Client: Which surface of the target does this minibinder cover?

Consultant: It lies across helices, loops and a strand edge of a thioesterase domain-containing protein from Lachnospiraceae.

Client: Here is the target sequence: MQQTMEQEIKKQMEMLYPNSPDHLYNKMQVEFYSCNYEKKSLTFRFPIQRWELNHMSTIHGGIIAAAIDTTCGAIVRNVSGSKSIPTINLNINYLSPGLPGDALLVTATADRAGRKVCNVHAVCRSEKNDKIIATATANFMILD

And the 64-residue starting binder: SMDFSEALAALTDAQRAELRAEIRRLIEAGEGDADGLERAKIRFLRANPGVSDAVVRSILRRFR

The predicted pose of the binder on its target:
Amino acid sequence: MQQTMEQEIKKQMEMLYPNSPDHLYNKMQVEFYSCNYEKKSLTFRFPIQRWELNHMSTIHGGIIAAAIDTTCGAIVRNVSGSKSIPTINLNINYLSPGLPGDALLVTATADRAGRKVCNVHAVCRSEKNDKIIATATANFMILD
Amino acid sequence: SMDFSEALAALTDAQRAELRAEIRRLIEAGEGDADGLERAKIRFLRANPGVSDAVVRSILRRFR
Repeated sequence: MQQTMEQEIKKQMEMLYPNSPDHLYNKMQVEFYSCNYEKKSLTFRFPIQRWELNHMSTIHGGIIAAAIDTTCGAIVRNVSGSKSIPTINLNINYLSPGLPGDALLVTATADRAGRKVCNVHAVCRSEKNDKIIATATANFMILD
Repeated sequence: SMDFSEALAALTDAQRAELRAEIRRLIEAGEGDADGLERAKIRFLRANPGVSDAVVRSILRRFR
């Protein structure tokens, strides 16, 4: 019996529920938010945390990149069925700051799932005010 | 609310493995919705009376 897209994504998130509290996905507190089968898109939620802030008290651009890469990787695994999908590249435009007390809503869309490469784009939005924090494009290799 | 790292740190390795196995079983059975997660929380807390509801609730927030 084939699982729904949501069930398949949650199963992979359970694989990220580690015995180690310090694992990146546990530190970032990634949460399932929504998915769209027809669009081949997935949204994860990442609460903005104090340890993630730069000296200006906005979320560090490297953490935004990690959230985007995580969400893109999850949609690539879903559409390709592969567990071995290293990031080839990630290009990010930082457009607005992420602030304490807010959360990132990262929506990744698989634009083309080839045999060897998956092309994706992502939009990172503020949960609080819906402003675009960042946009991205990425390519992932499909190794198996 | 409590973050995932704090919540996981409040569990022993055996308790983390127990909770992980319960969540996996739930999702594989198609019961990974709010009602199924609530039932899993109740079963886990009953089996582990020293664990707070807040700890388990924080870990399960991942799967809303």

Consultant: All structures and outcomes here are predicted by a model, not measured, and real binding may differ. Each candidate is compared with the reference, meaning the best design so far.

Client: If G32L is made, would you call the result a stronger or weaker binder?

Consultant: Stronger, by prediction, so it becomes the reference. The binder's loop residue Gly32 only grazes target Lys10. Leucine rests against that lysine, and its backbone hydrogen-bonds to target Gln7, while binder Ile27 trades target Lys10 for Glu14. The added side chain probably helps by covering the lysine's hydrocarbon stem.

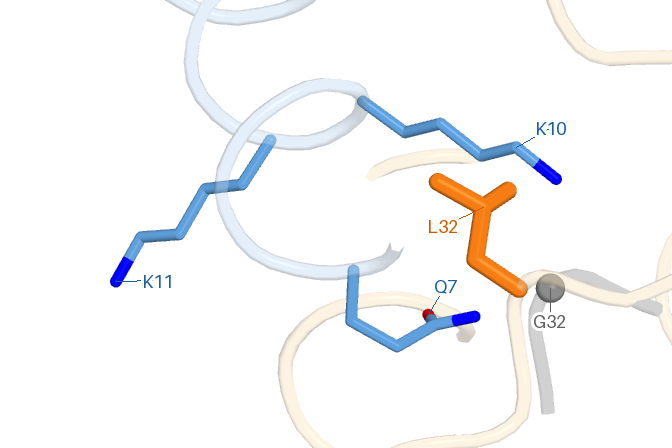
G32L is shown with target Gln7, Lys10 and Lys11, with the old side chain gray, the new one orange and target residues blue. In every panel, a dashed line is a polar contact in that particular model; the text counts only contacts that most of the models share.

Client: Does the F4L candidate outperform the reference at binding?

Consultant: No, it is expected to underperform. In helix 1, leucine keeps phenylalanine's contacts with target Asn26 and Gln29, but binder Arg61 loses its hydrogen bond to target Gln29 and its salt bridge to Glu31. The smaller side chain may let the binder settle differently.

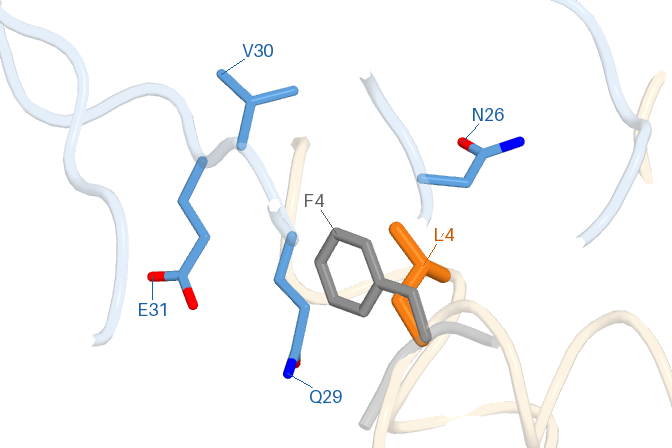
F4L is shown beside target Asn26, Gln29, Val30 and Glu31.

Client: Give me a call on R64D: keep, cut, or indifferent?

Consultant: Cut; predicted binding worsens sharply. The binder's terminal Arg64 forms a salt bridge with target Glu31, despite lying near target Arg45. With aspartate, the binder cannot be placed reliably, plausibly because attraction to Glu31 turns into repulsion.

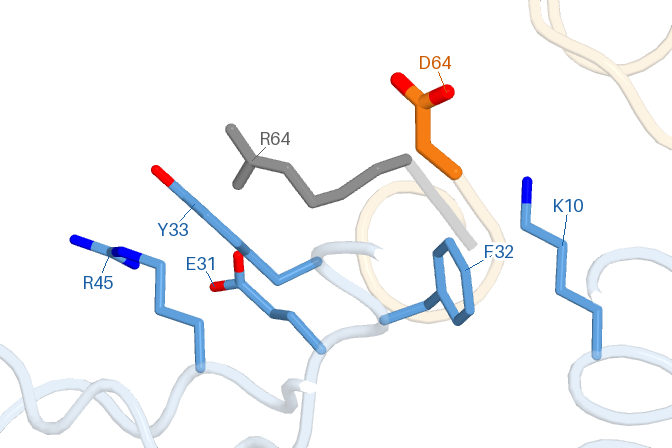
R64D is laid onto the earlier design's pose, near target Glu31, Phe32 and Arg45.

Client: Would R16L make a stronger or weaker binder?

Consultant: Weaker, the model says. Binder Arg16, in helix 2, leans on target Pro21, and the leucine candidate has no dependable placement. Leucine could also pack against proline, so that contact alone doesn't explain the loss.

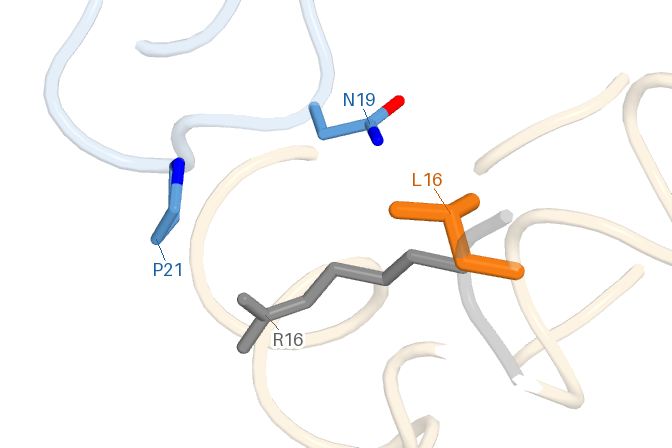
R16L appears with target Asn19 and Pro21.

Client: Does S58R outperform the reference?

Consultant: Yes, it is predicted to, and it joins G32L in the reference. Binder Ser58, in helix 4, has no stable target contact, whereas arginine hydrogen-bonds to target Gln29 and forms a salt bridge with Glu31. Binder Arg61 gives up its Gln29 bond, while binder Arg62 gains bonds to the backbone of target Tyr25 and Val30. Length and positive charge seem to suit this spot.

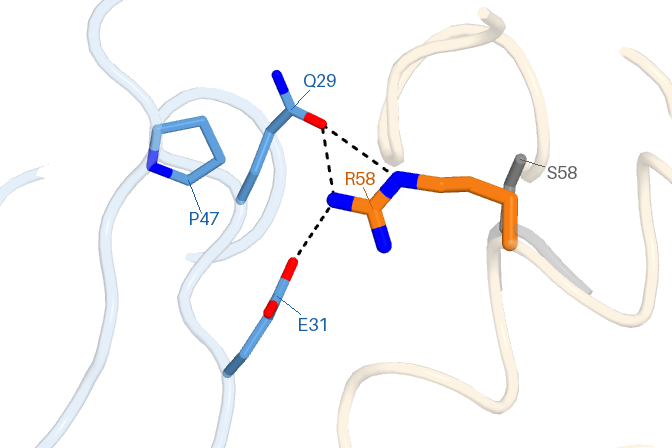
S58R is shown with target Gln29, Glu31 and Pro47.

Client: Keep, cut, or indifferent on R62I?

Consultant: Cut; modelled binding is far worse. Binder Arg62 lies against target Met13 and hydrogen-bonds to Asn26 and the backbones of Tyr25 and Val30, while its own backbone pairs with target Phe32. Isoleucine leaves the placement uncertain, probably because its side chain cannot donate hydrogen bonds.

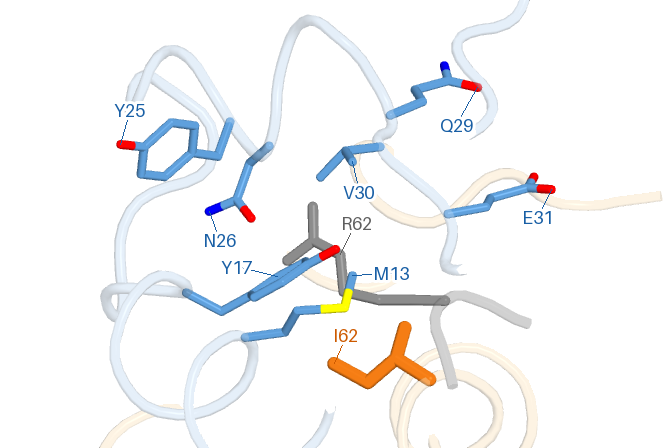
R62I appears among target Met13, Tyr25, Asn26 and Val30.

Client: With I23R, is the binder stronger or weaker?

Consultant: Much weaker, by prediction. Binder Ile23, in helix 2, sits against target Glu14, and arginine yields no trustworthy binding arrangement. Despite the nearby acid, there may be too little room for a long, charged side chain.

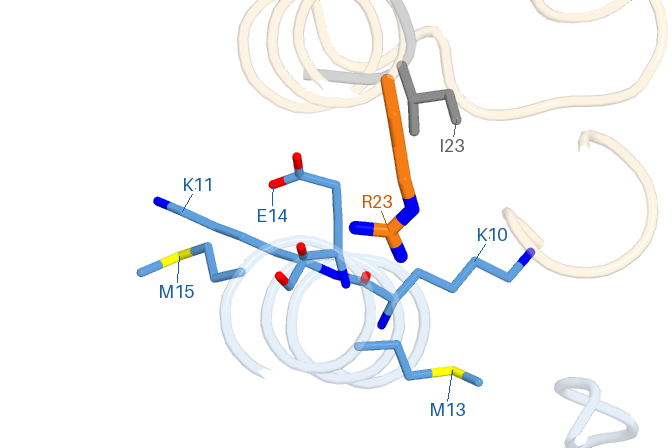
I23R is laid onto the earlier design's pose, near target Lys10, Met13 and Glu14.

Client: Does R61M bind better than the reference?

Consultant: No, they are expected to perform alike, so the binder keeps Arg61. This helix 4 arginine forms a salt bridge with target Glu31 but sits near the positive target Arg45. Methionine only brushes Glu31, so losing both an attraction and a repulsion may even out.

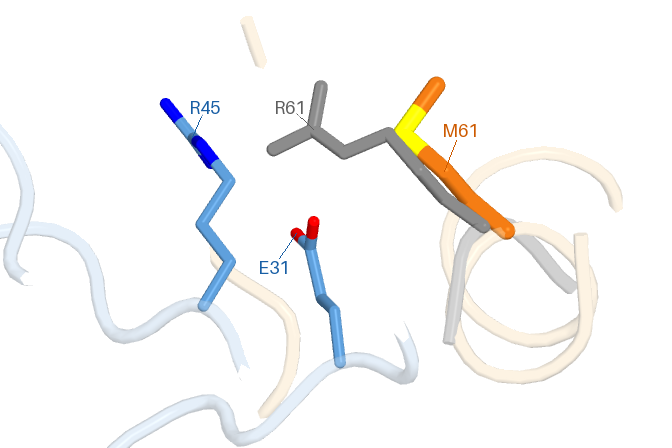
R61M is shown with target Glu31 and Arg45.

Client: What is your call on R62A?

Consultant: Cut; computed binding falls steeply. Alanine cannot reproduce arginine's side-chain bonds to target Tyr25, Asn26 and Val30, and no reliable complex emerges. Since small alanine and bulkier isoleucine both fare badly, the missing arginine is a likelier cause than crowding.

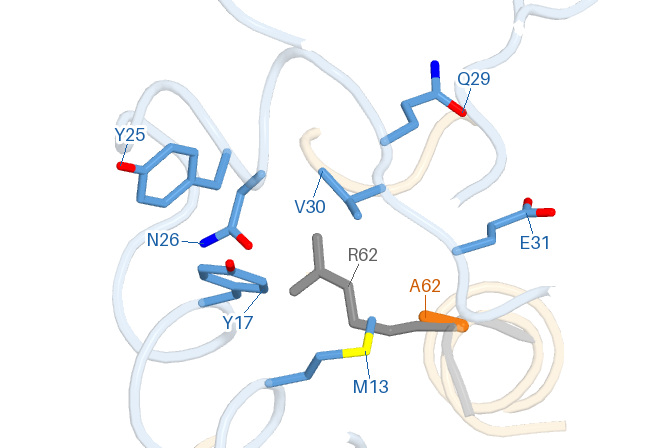
R62A appears among target Met13, Tyr25, Asn26 and Val30.

Client: Would F63K give a stronger or weaker binder?

Consultant: Far weaker, in the model. Binder Phe63, in helix 4, nestles against target Lys10 and Glu14, with a backbone hydrogen bond to Lys10. The candidate's placement is uncertain. The ring probably covers those residues' hydrocarbon portions better than a flexible, charged chain can.

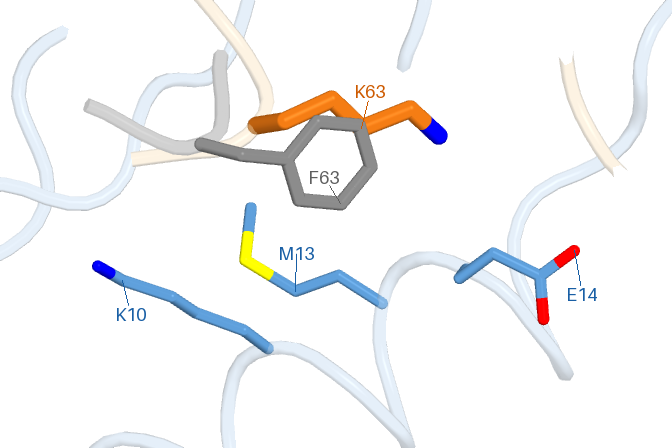
F63K is laid onto the earlier design's pose, beside target Lys10, Met13 and Glu14.

Client: Does D3E outperform the reference?

Consultant: No, predicted binding is comparable, and the binder keeps Asp3. Either acid in this loop touches target Gln29, while binder Ser5 swaps a hydrogen bond to target Pro21 for simple packing. The extra length appears to matter little.

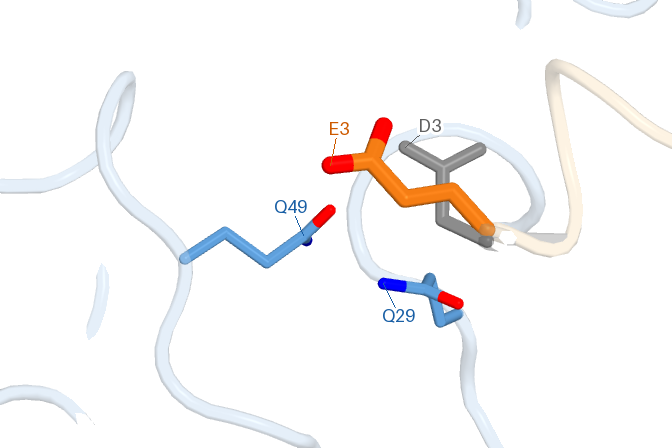
D3E is shown with target Gln29 and Gln49.

Client: Give me a call on R20E.

Consultant: Cut; binding is expected to worsen greatly. From helix 2, binder Arg20 forms a salt bridge with target Glu14, hydrogen-bonds to the backbones of Glu14 and Tyr17, and touches Asn19. Glutamate leaves no dependable placement, presumably because it repels Glu14 and cannot donate those bonds.

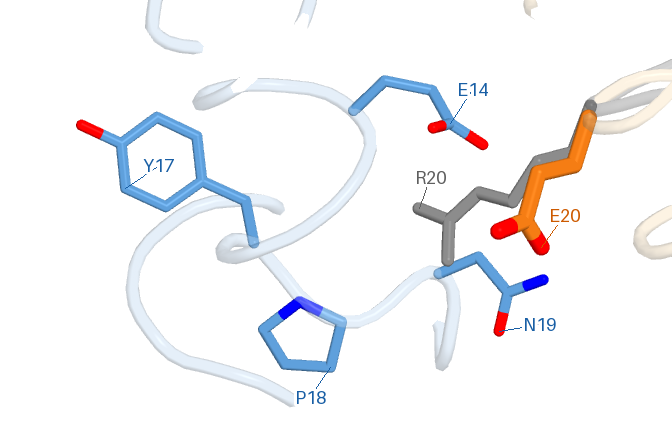
R20E appears with target Glu14, Tyr17, Pro18 and Asn19.

Client: If F4R is made, is the result stronger or weaker?

Consultant: Much stronger, by prediction, so the mutation enters the reference. Arginine preserves phenylalanine's packing against target Asn26 and Gln29 and the backbone bond to Gln29, and adds a hydrogen bond to Asn26. Binder Arg24 now reaches target Met15, though binder Arg58 loses its bonds to the target and binder Asp3 loosens from Gln29. A long hydrogen-bond donor likely suits these amides better than a nonpolar ring.

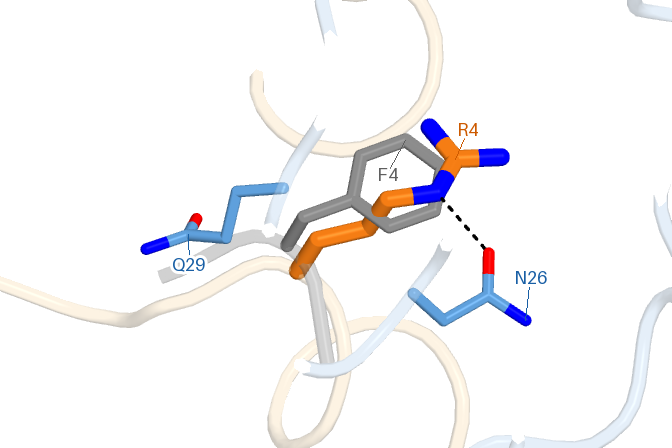
F4R is shown with target Asn26 and Gln29.

Client: Does R4Y outperform that reference?

Consultant: No, it is predicted to underperform badly. Tyrosine keeps the packing but drops the hydrogen bond to target Asn26. Among other shifts, binder Arg20 loses its salt bridge to target Glu14. The rigid ring may hold its hydroxyl where it cannot replace arginine's bond.

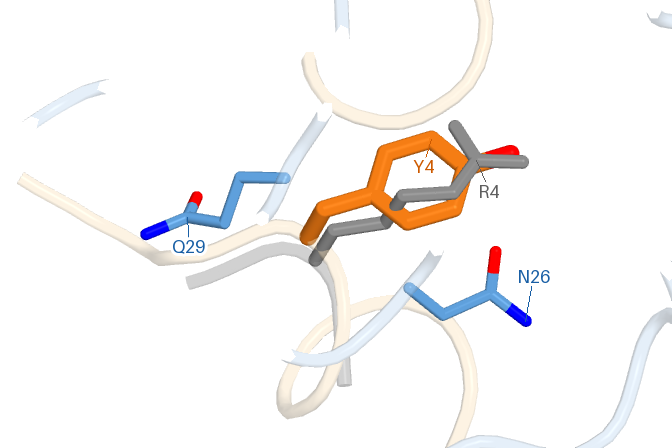
R4Y is shown with target Asn26 and Gln29.

Client: Keep, cut, or indifferent on D3I?

Consultant: Cut; modelled binding is far worse. Binder Asp3 only skims target Gln29 and Gln49, yet isoleucine leaves the placement unreliable, so contacts don't explain it. Perhaps an acid, whether aspartate or glutamate, stabilizes the start of helix 1.

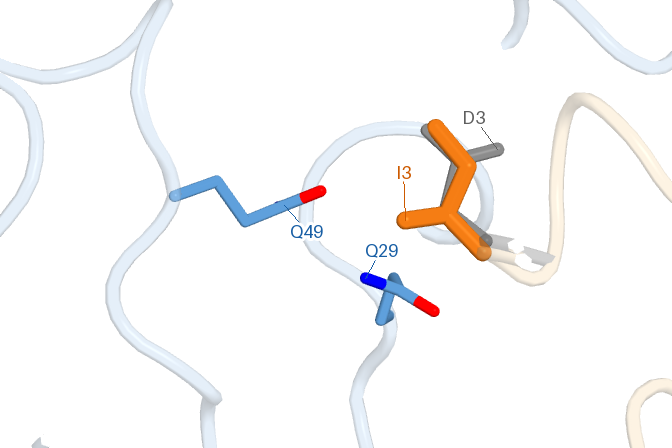
D3I is laid onto the earlier design's pose, near target Gln29 and Gln49.

Client: Would you call F63D stronger or weaker?

Consultant: Much weaker, as computed. Aspartate removes the ring resting against target Lys10 and Glu14, and no convincing arrangement remains. With either charge faring poorly here, lost nonpolar packing is the likely common cause.

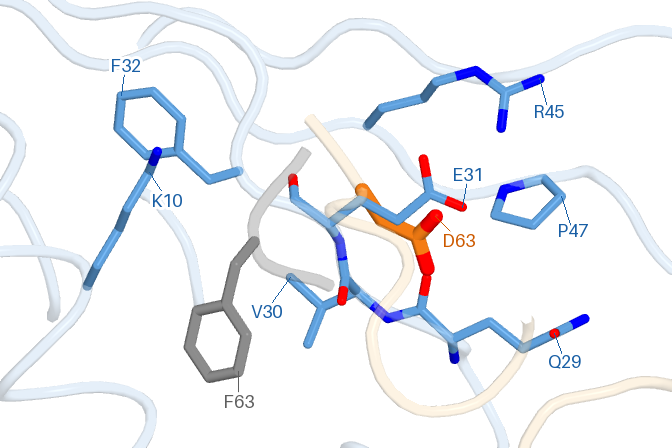
F63D is laid onto the earlier design's pose, with target Lys10, Glu31 and Phe32.

Client: Does R4N bind better than the reference?

Consultant: No, it is expected to fall far short. Asparagine still hydrogen-bonds to target Asn26 and keeps the Gln29 contacts, but no longer packs against Asn26. Binder Arg62 also loses its bonds to target Tyr25 and Val30. Position 4 seems to need both packing and hydrogen bonding at Asn26, which only arginine supplies among the residues tried.

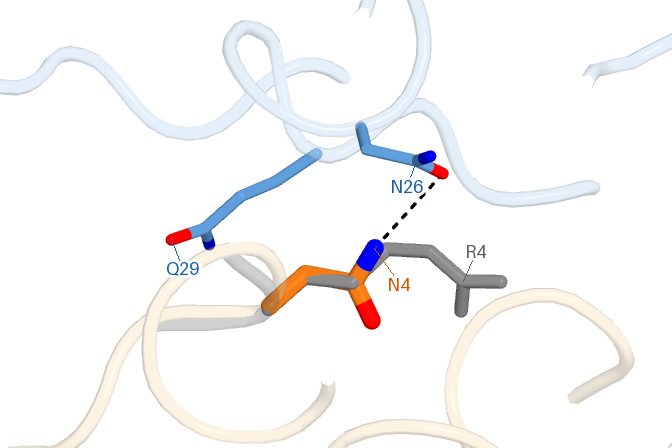
R4N is shown with target Asn26 and Gln29.

Client: Which design comes out best overall?

Consultant: The one carrying G32L, S58R and F4R. It is predicted to bind far better than the start, with a confidently modelled interface.

Its sequence is: SMDRSEALAALTDAQRAELRAEIRRLIEAGELDADGLERAKIRFLRANPGVSDAVVRRILRRFR

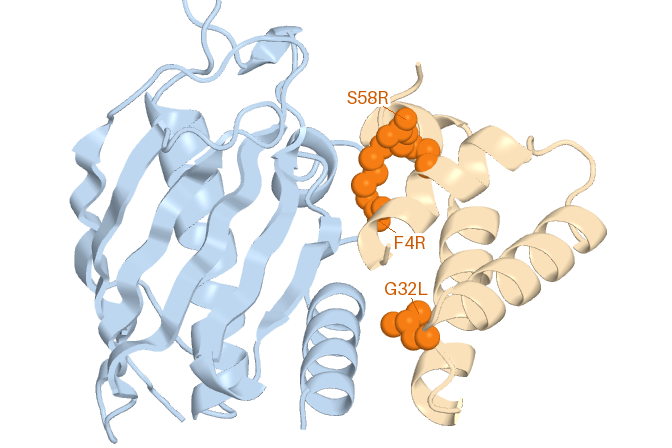
The whole final complex shows the target in pale blue, the binder in pale orange and the side chains that differ from the start as orange spheres.

Client: So what does this target want from a binder?

Consultant: The predictions favor arginines that reach its acids, amides and exposed backbone: binder Arg4 at target Asn26, Arg20 at target Glu14, Arg62 at target Tyr25, Asn26 and Val30, and Arg64 at target Glu31. They also prefer arginine at binder positions 16 and 58, although Arg58's bonds do not persist in the best design. Nonpolar Ile23, Leu32 and Phe63 on the binder suit the target helix around Lys10 and Glu14.

Binder position 61 tolerates methionine, and position 3 accepts either acid but not isoleucine. The predictions argue against acids at binder positions 20 and 64, charged replacements at 23 and 63, and trading Arg4 or Arg62 for side chains that cannot both pack and hydrogen-bond there.